# Side-chain swaps in a nanobody against a cyanobacterial response regulator

Target sequence: MSQILIVEDSKLEADKLKKCLEGQGFSILVVTSGEEAEIRLKTFKPNLIVLDVILPGESGFELCRKLKTEPATQSIPIVIYSTKDKQIDRTWGDMSGADAYLSKTVDEPTLLQTVNRLLG

Starting nanobody sequence: EVQVVESGGGLVQPGGSLRLSCAASGFTFSDGYRDMAWYRQAPGNQHERVAIIFSNGSTNYPDSVKGRFTISRDNAKNTGYLQMNSLKSEDTAVYYCARGIFSYSSSDMSIYWGQGTQVTVSS

The target comes from a Cyanobacteriota response regulator with a CheY-like receiver domain and a winged-helix DNA-binding domain. Residues are numbered sequentially along each chain, without an antibody scheme. All structures and outcomes here are computed predictions, and real binding may differ.

The site is largely helical. On one side, target Arg65 forms a salt bridge with binder Asp35, while binder Phe54 lies against target Arg65, Lys68, Thr69 and Ser96. On the other, target Thr91, Trp92 and Met95 meet hydrophobic binder side chains, and target Asp94 bonds with the nanobody's framework residues Tyr39 and Arg49. Each mutant is made from, and compared with, the best design so far, called the reference.

## G100Y and I111L

There is reason to expect that G100Y with I111L, both in CDR3, makes binding much weaker. In the reference, binder Gly100 grazes target Met95, and Ile111 rests on target Thr91 and Trp92. The mutant cannot be placed reliably. A ring in place of glycine may crowd the interface, although this pair does not separate the two swaps.

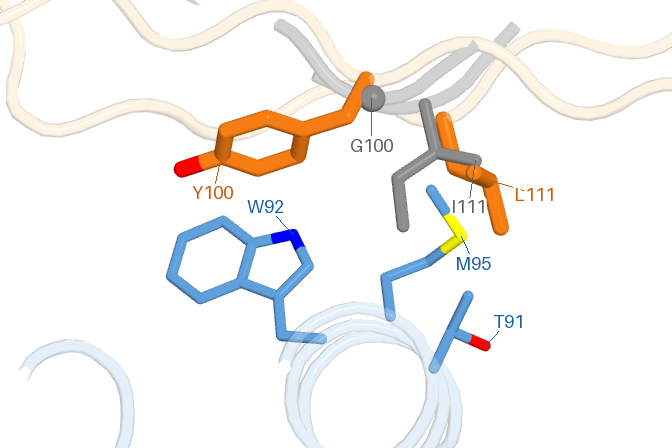
G100Y and I111L overlaid on the reference pose near target Thr91, Trp92 and Met95, with old side chains gray, new ones orange and target residues blue. Dashes in these pictures mark polar contacts in a single prediction; the description keeps to bonds found in a majority of the models.

## R34N, N60H, S107D and D108H

With R34N, N60H, S107D and D108H in place, the binder is predicted to far outperform the reference, and all four are carried forward. In CDR2, Asn60 only brushes target Gln74, whereas His60 lies against target Lys68 and Gln74 and hydrogen-bonds to the Lys68 backbone. Binder Phe102 also gains contact with target Trp92. Binder Asn34 and His108 have no lasting contacts, and Asp107 sits near the like charge of target Glu62. His60 is thus a plausible but unproven source of the gain.

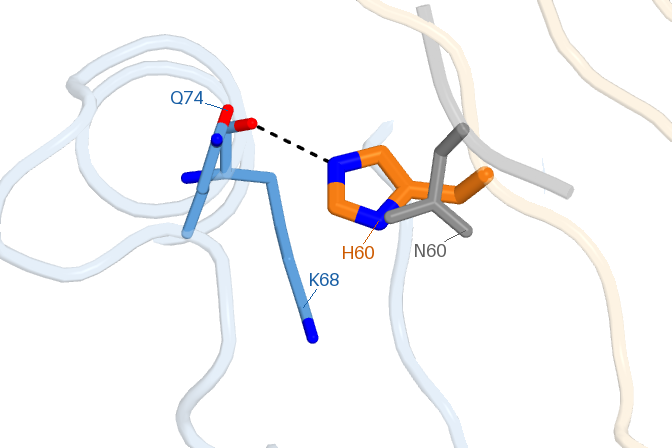
N60H beside target Lys68 and Gln74.

## R99F

The CDR3 mutant R99F is expected to bind about as tightly as the reference and is not retained. Binder Arg99 scarcely reaches target Met95, and Phe99 makes no persistent contact, so little changes at the interface.

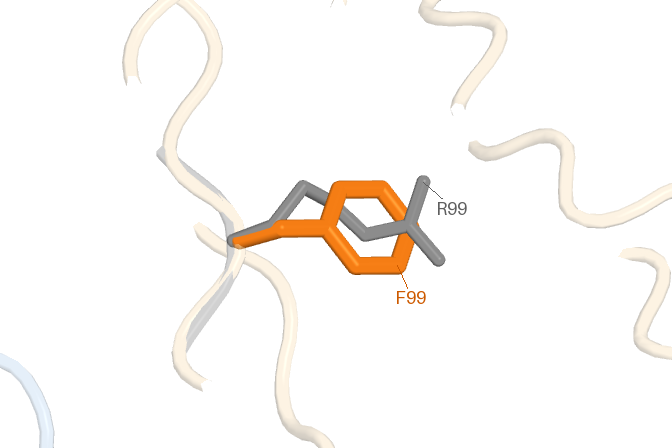
R99F, with no target residue near enough to draw.

## D35E and I111D

Much weaker binding is expected from D35E with I111D, and no dependable pose emerges. In CDR1, glutamate keeps the charge of Asp35, but its extra length may misalign the salt bridge to target Arg65. Binder Asp111 brings a charge to where isoleucine meets target Thr91. Either swap could be responsible.

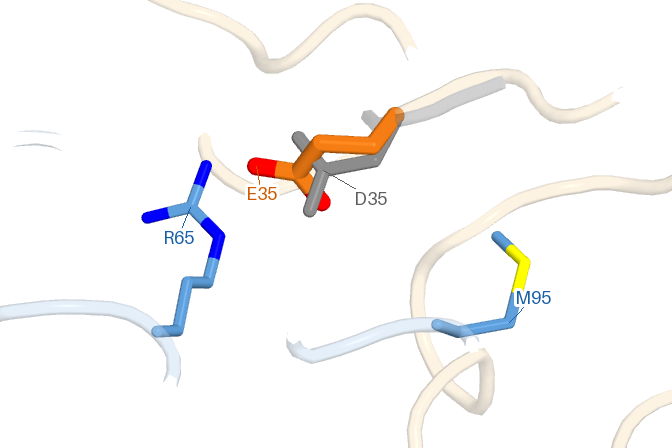
D35E overlaid on the reference pose near target Arg65 and Met95.

## S58V, H60N, M109I and I111V

Carrying S58V, H60N, M109I and I111V, the binder is predicted to underperform the reference. Binder Val58 settles against target Thr69, Ile109 keeps contact with target Trp92, and Val111 reaches target Met95 as well as Thr91. However, binder Asn60 loses the histidine's contacts, and Asn56 loses its hydrogen bond to the target Thr69 backbone. These CDR2 losses may outweigh the added packing.

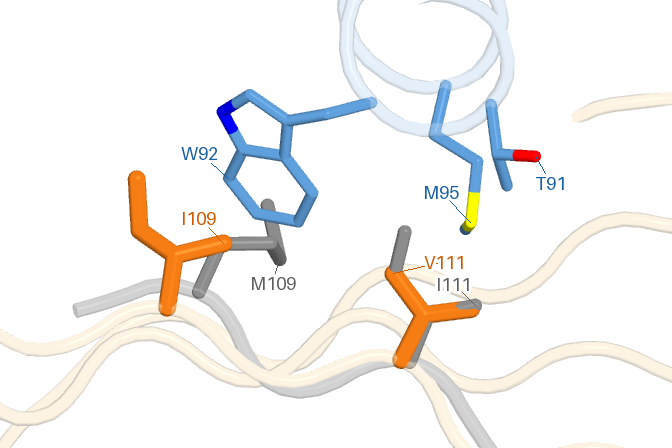
M109I and I111V beside target Thr91, Trp92 and Met95.

## R99S

Taken alone, R99S is predicted to bind less tightly than the reference. Both side chains merely skim target Met95. Binder Tyr33 loses its packing against target Arg65, while binder Arg49, Phe102 and Asp107 gain contacts with target Asp94, Arg65 and Ser59, respectively. These mixed changes do not clearly explain the decline.

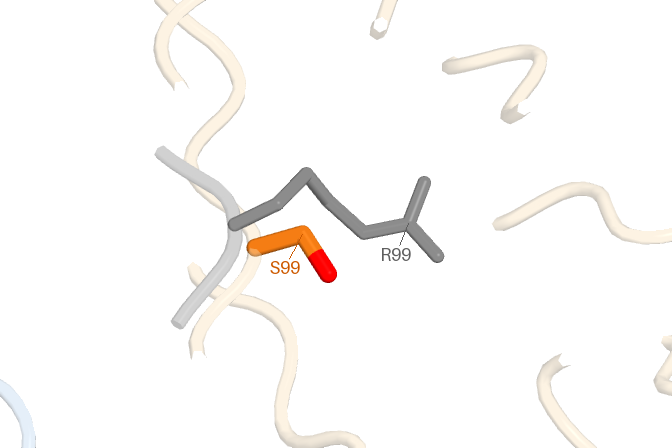
R99S, with no target residue within drawing range.

## Y33T

There is reason to expect that Y33T, in CDR1, weakens binding. Threonine still touches target Arg65. Around target Trp92, binder Phe102 loses contact, while His108 gains packing and Met109 a backbone hydrogen bond. A broad aromatic ring may cover the arginine better than a small branched side chain can.

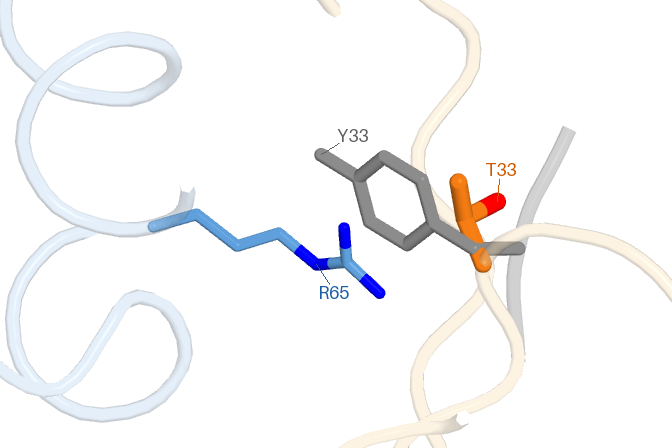
Y33T beside target Arg65.

## F54I and S55Y

With the CDR2 swaps F54I and S55Y, the binder is predicted to fall far below the reference, and its placement is uncertain. Isoleucine removes the flat ring that spans target Arg65, Lys68, Thr69 and Ser96. Tyrosine may be too large to reproduce the hydrogen bond from binder Ser55 to target Arg65. Their separate effects are unknown.

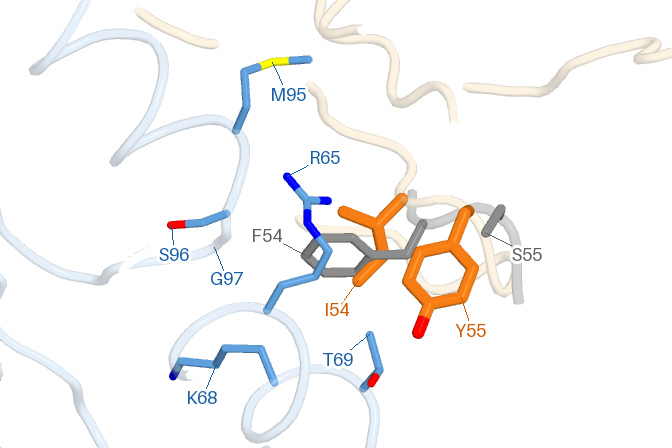
F54I and S55Y near target Arg65, Lys68, Thr69 and Ser96.

## M109F and I111V

The CDR3 mutant combining M109F and I111V is expected to bind more tightly and becomes the reference. Where binder Met109 meets only target Trp92, Phe109 covers Ile88, Trp92 and Met95, and binder Val111 preserves the contact with target Thr91. Binder Tyr33 gains a hydrogen bond to target Trp92, and Arg49 gains packing against target Asp94. Against target Met95, binder Ala98 replaces Ala37 and Tyr39. The ring plausibly fills this hydrophobic patch better, but the gain belongs to the pair.

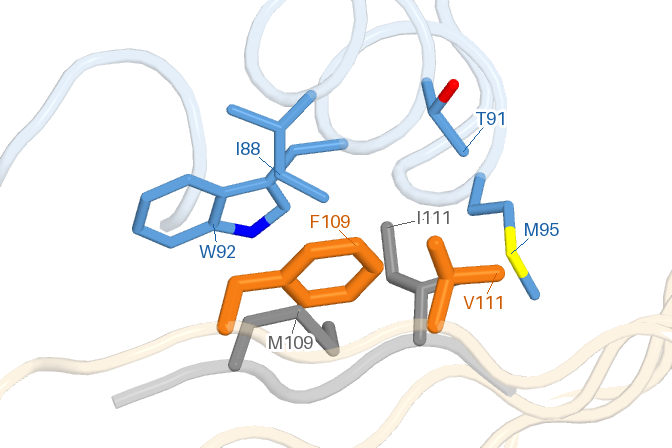
M109F and I111V beside target Ile88, Thr91, Trp92 and Met95.

## I52L

Stronger binding is expected from I52L, in CDR2, and this swap joins the reference. Both isomers rest against target Met95, so the contacts do not explain the improvement. Leucine branches farther from the backbone and may fit the methionine more comfortably.

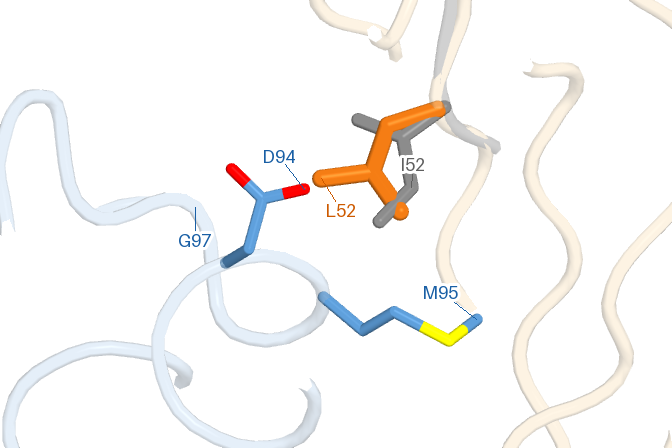
I52L beside target Asp94, Met95 and Gly97.

## D35Y, L52F, F54Y and G100N

With D35Y, L52F, F54Y and G100N in place, the binder is predicted to do much worse than the reference and has no reliable pose. Binder Tyr35 cannot form the salt bridge to target Arg65. The other swaps enlarge binder positions 52 and 100, both near target Met95, and add a hydroxyl to the ring at 54. Lost charge pairing and crowding are both plausible causes.

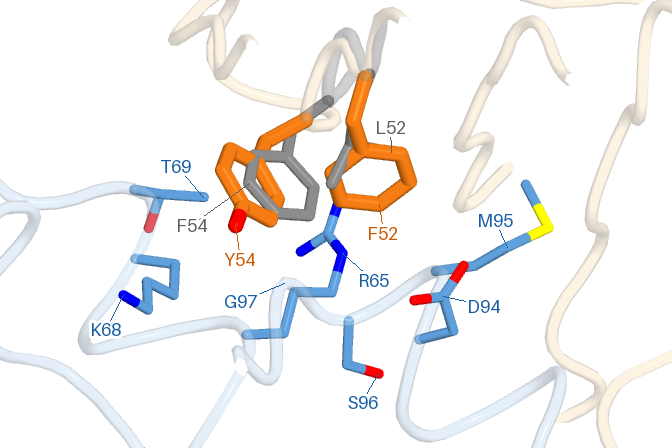
F54Y and L52F overlaid on the reference pose near target Arg65, Lys68, Thr69 and Met95.

## L52S, F54H, F102V and Y104K

The mutant bearing L52S, F54H, F102V and Y104K is expected to bind far less tightly than the reference. Its pose is unresolved, but the swaps shrink binder Leu52 and Phe102, which cover target Met95 and Trp92, and make the ring at 54 more polar. Binder Tyr104 only grazes target Glu62, and any attraction offered by lysine there seems insufficient to compensate.

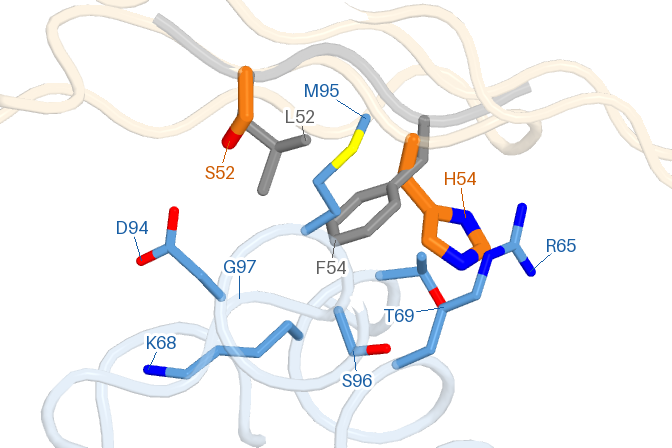
F54H and L52S overlaid on the reference pose near target Arg65, Lys68, Thr69 and Met95.

## D31S, L52I, S58N and H60N

There is reason to expect that D31S, L52I, S58N and H60N together weaken binding greatly. Binder position 31 has no stable contact before or after. Binder Ile52 still meets target Met95, and Asn58 keeps the hydrogen bond to the target Thr69 backbone while adding packing. Binder Asn60, however, loses target Lys68 and hardly reaches Gln74. That loss, with the reversal of the favorable I52L, could account for the result.

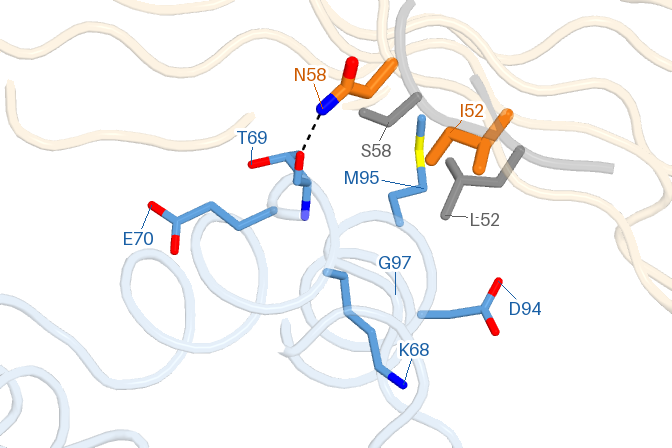
S58N and L52I near target Lys68, Thr69, Asp94 and Met95.

## F54E

With F54E alone, the binder is predicted to trail the reference by a wide margin, and no trustworthy pose is found. Glutamate might seem a natural partner for target Arg65 and Lys68. Those residues also have long hydrocarbon stems, however, and together with target Thr69 and Ser96 they appear to favor an aromatic face over a carboxylate.

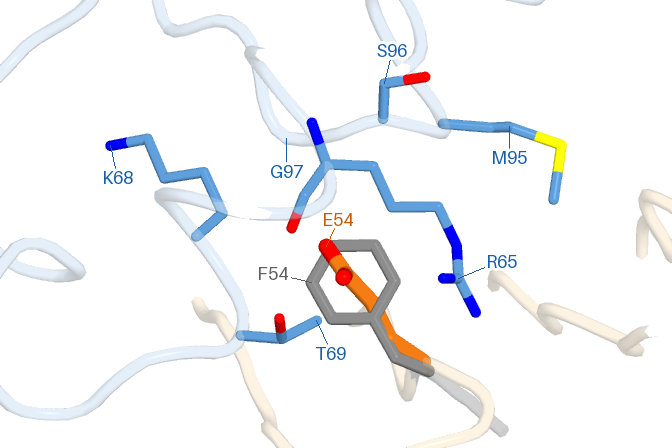
F54E overlaid on the reference pose near target Arg65, Lys68, Thr69 and Ser96.

## V111D

Taken alone, V111D is expected to bind much less tightly than the reference, and the mutant cannot be positioned with confidence. Binder Val111 lies against target Thr91, at the edge of the hydrophobic patch. Aspartate there would probably have to shed water without gaining a compensating positive partner.

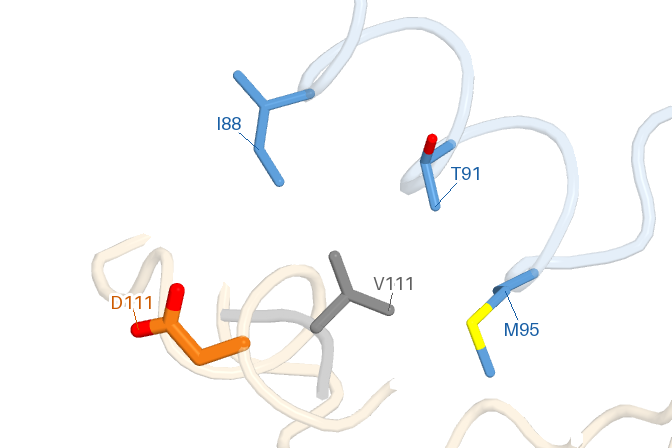
V111D overlaid on the reference pose near target Ile88, Thr91 and Met95.

## G100Y

G100Y by itself is expected to make binding much weaker. The tyrosine presses against target Met95, which glycine only brushes. Yet binder Tyr33 loses its hydrogen bond to target Trp92, and binder Phe109 and Val111 lose their contacts with target Met95 and Thr91, respectively. The added bulk seems to gain its own contact by displacing its neighbors.

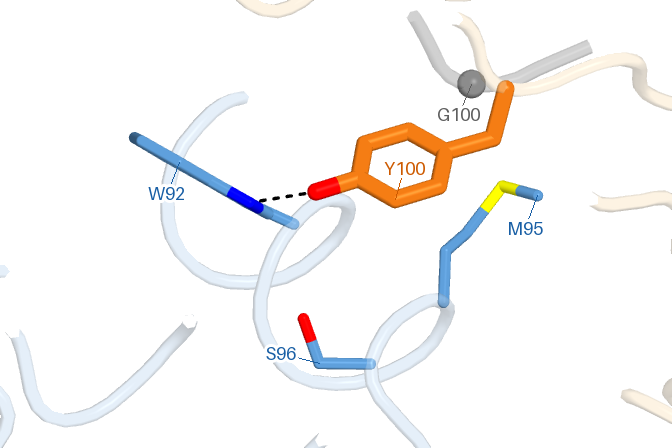
G100Y beside target Trp92, Met95 and Ser96.

## L52I and F109I

With L52I and F109I in place, the binder is predicted to fall well short of the reference, a large loss. Binder Ile52 still touches target Met95, but Ile109 keeps only target Trp92, giving up Ile88 and Met95. Binder Tyr33 loses its bond to that tryptophan, Ala37 and Tyr39 replace Ala98 against the methionine, and Asn56 regains its bond to the target Thr69 backbone. Reduced coverage of the patch probably adds to the cost of undoing I52L.

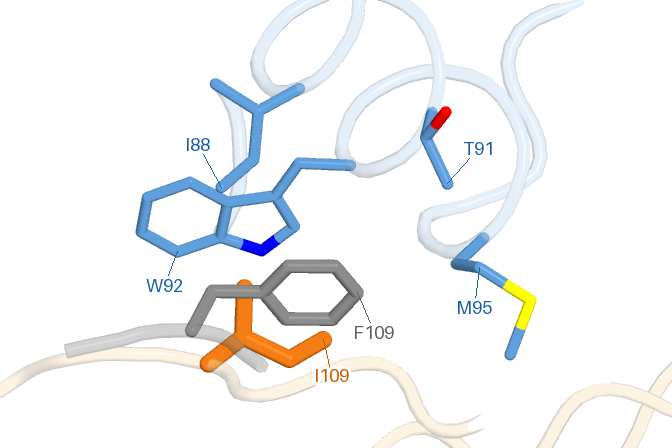
F109I beside target Ile88, Thr91, Trp92 and Met95.

## The resulting design

The best design is the reference established by I52L. It carries R34N, I52L, N60H, S107D, D108H, M109F and I111V, has a confidently modelled interface, and is predicted to bind far better than the starting nanobody.

Its sequence: EVQVVESGGGLVQPGGSLRLSCAASGFTFSDGYNDMAWYRQAPGNQHERVALIFSNGSTHYPDSVKGRFTISRDNAKNTGYLQMNSLKSEDTAVYYCARGIFSYSSDHFSVYWGQGTQVTVSS

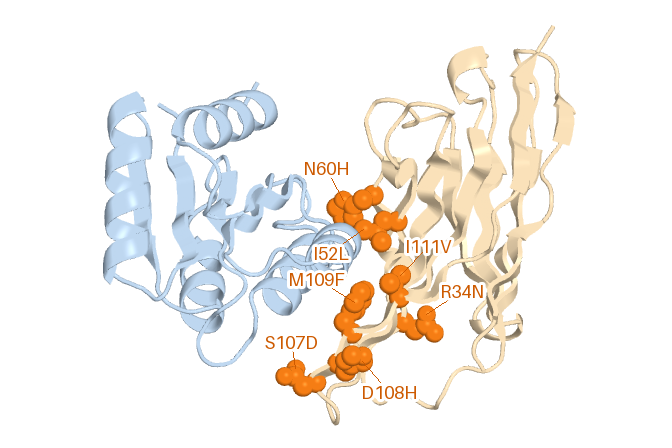
The whole final complex, with the target pale blue, the binder pale orange and side chains that differ from the start as orange spheres.

## What the target asks of a binder

Over target Ile88, Thr91, Trp92 and Met95, the predictions favor closely fitted hydrophobic side chains. Binder Leu52 is supported by a single swap and Phe109 with Val111 as a pair, while Ala98 and Phe102 complete the cover.

Around target Arg65, Lys68 and Thr69, they favor aromatic rings at binder positions 33 and 54. The best design also uses binder Asp35 and Ser55 to engage the arginine, Ser58 and His60 to bond with the target backbone, and Tyr39 and Arg49 to hold target Asp94, although none of these is tested alone.

The predictions disfavor negative charge at binder positions 54 and 111, a bulky ring in place of Gly100, threonine at 33 and serine at 99, where phenylalanine is tolerated. They suggest avoiding any new contact that comes at the expense of the surrounding packing and hydrogen bonds.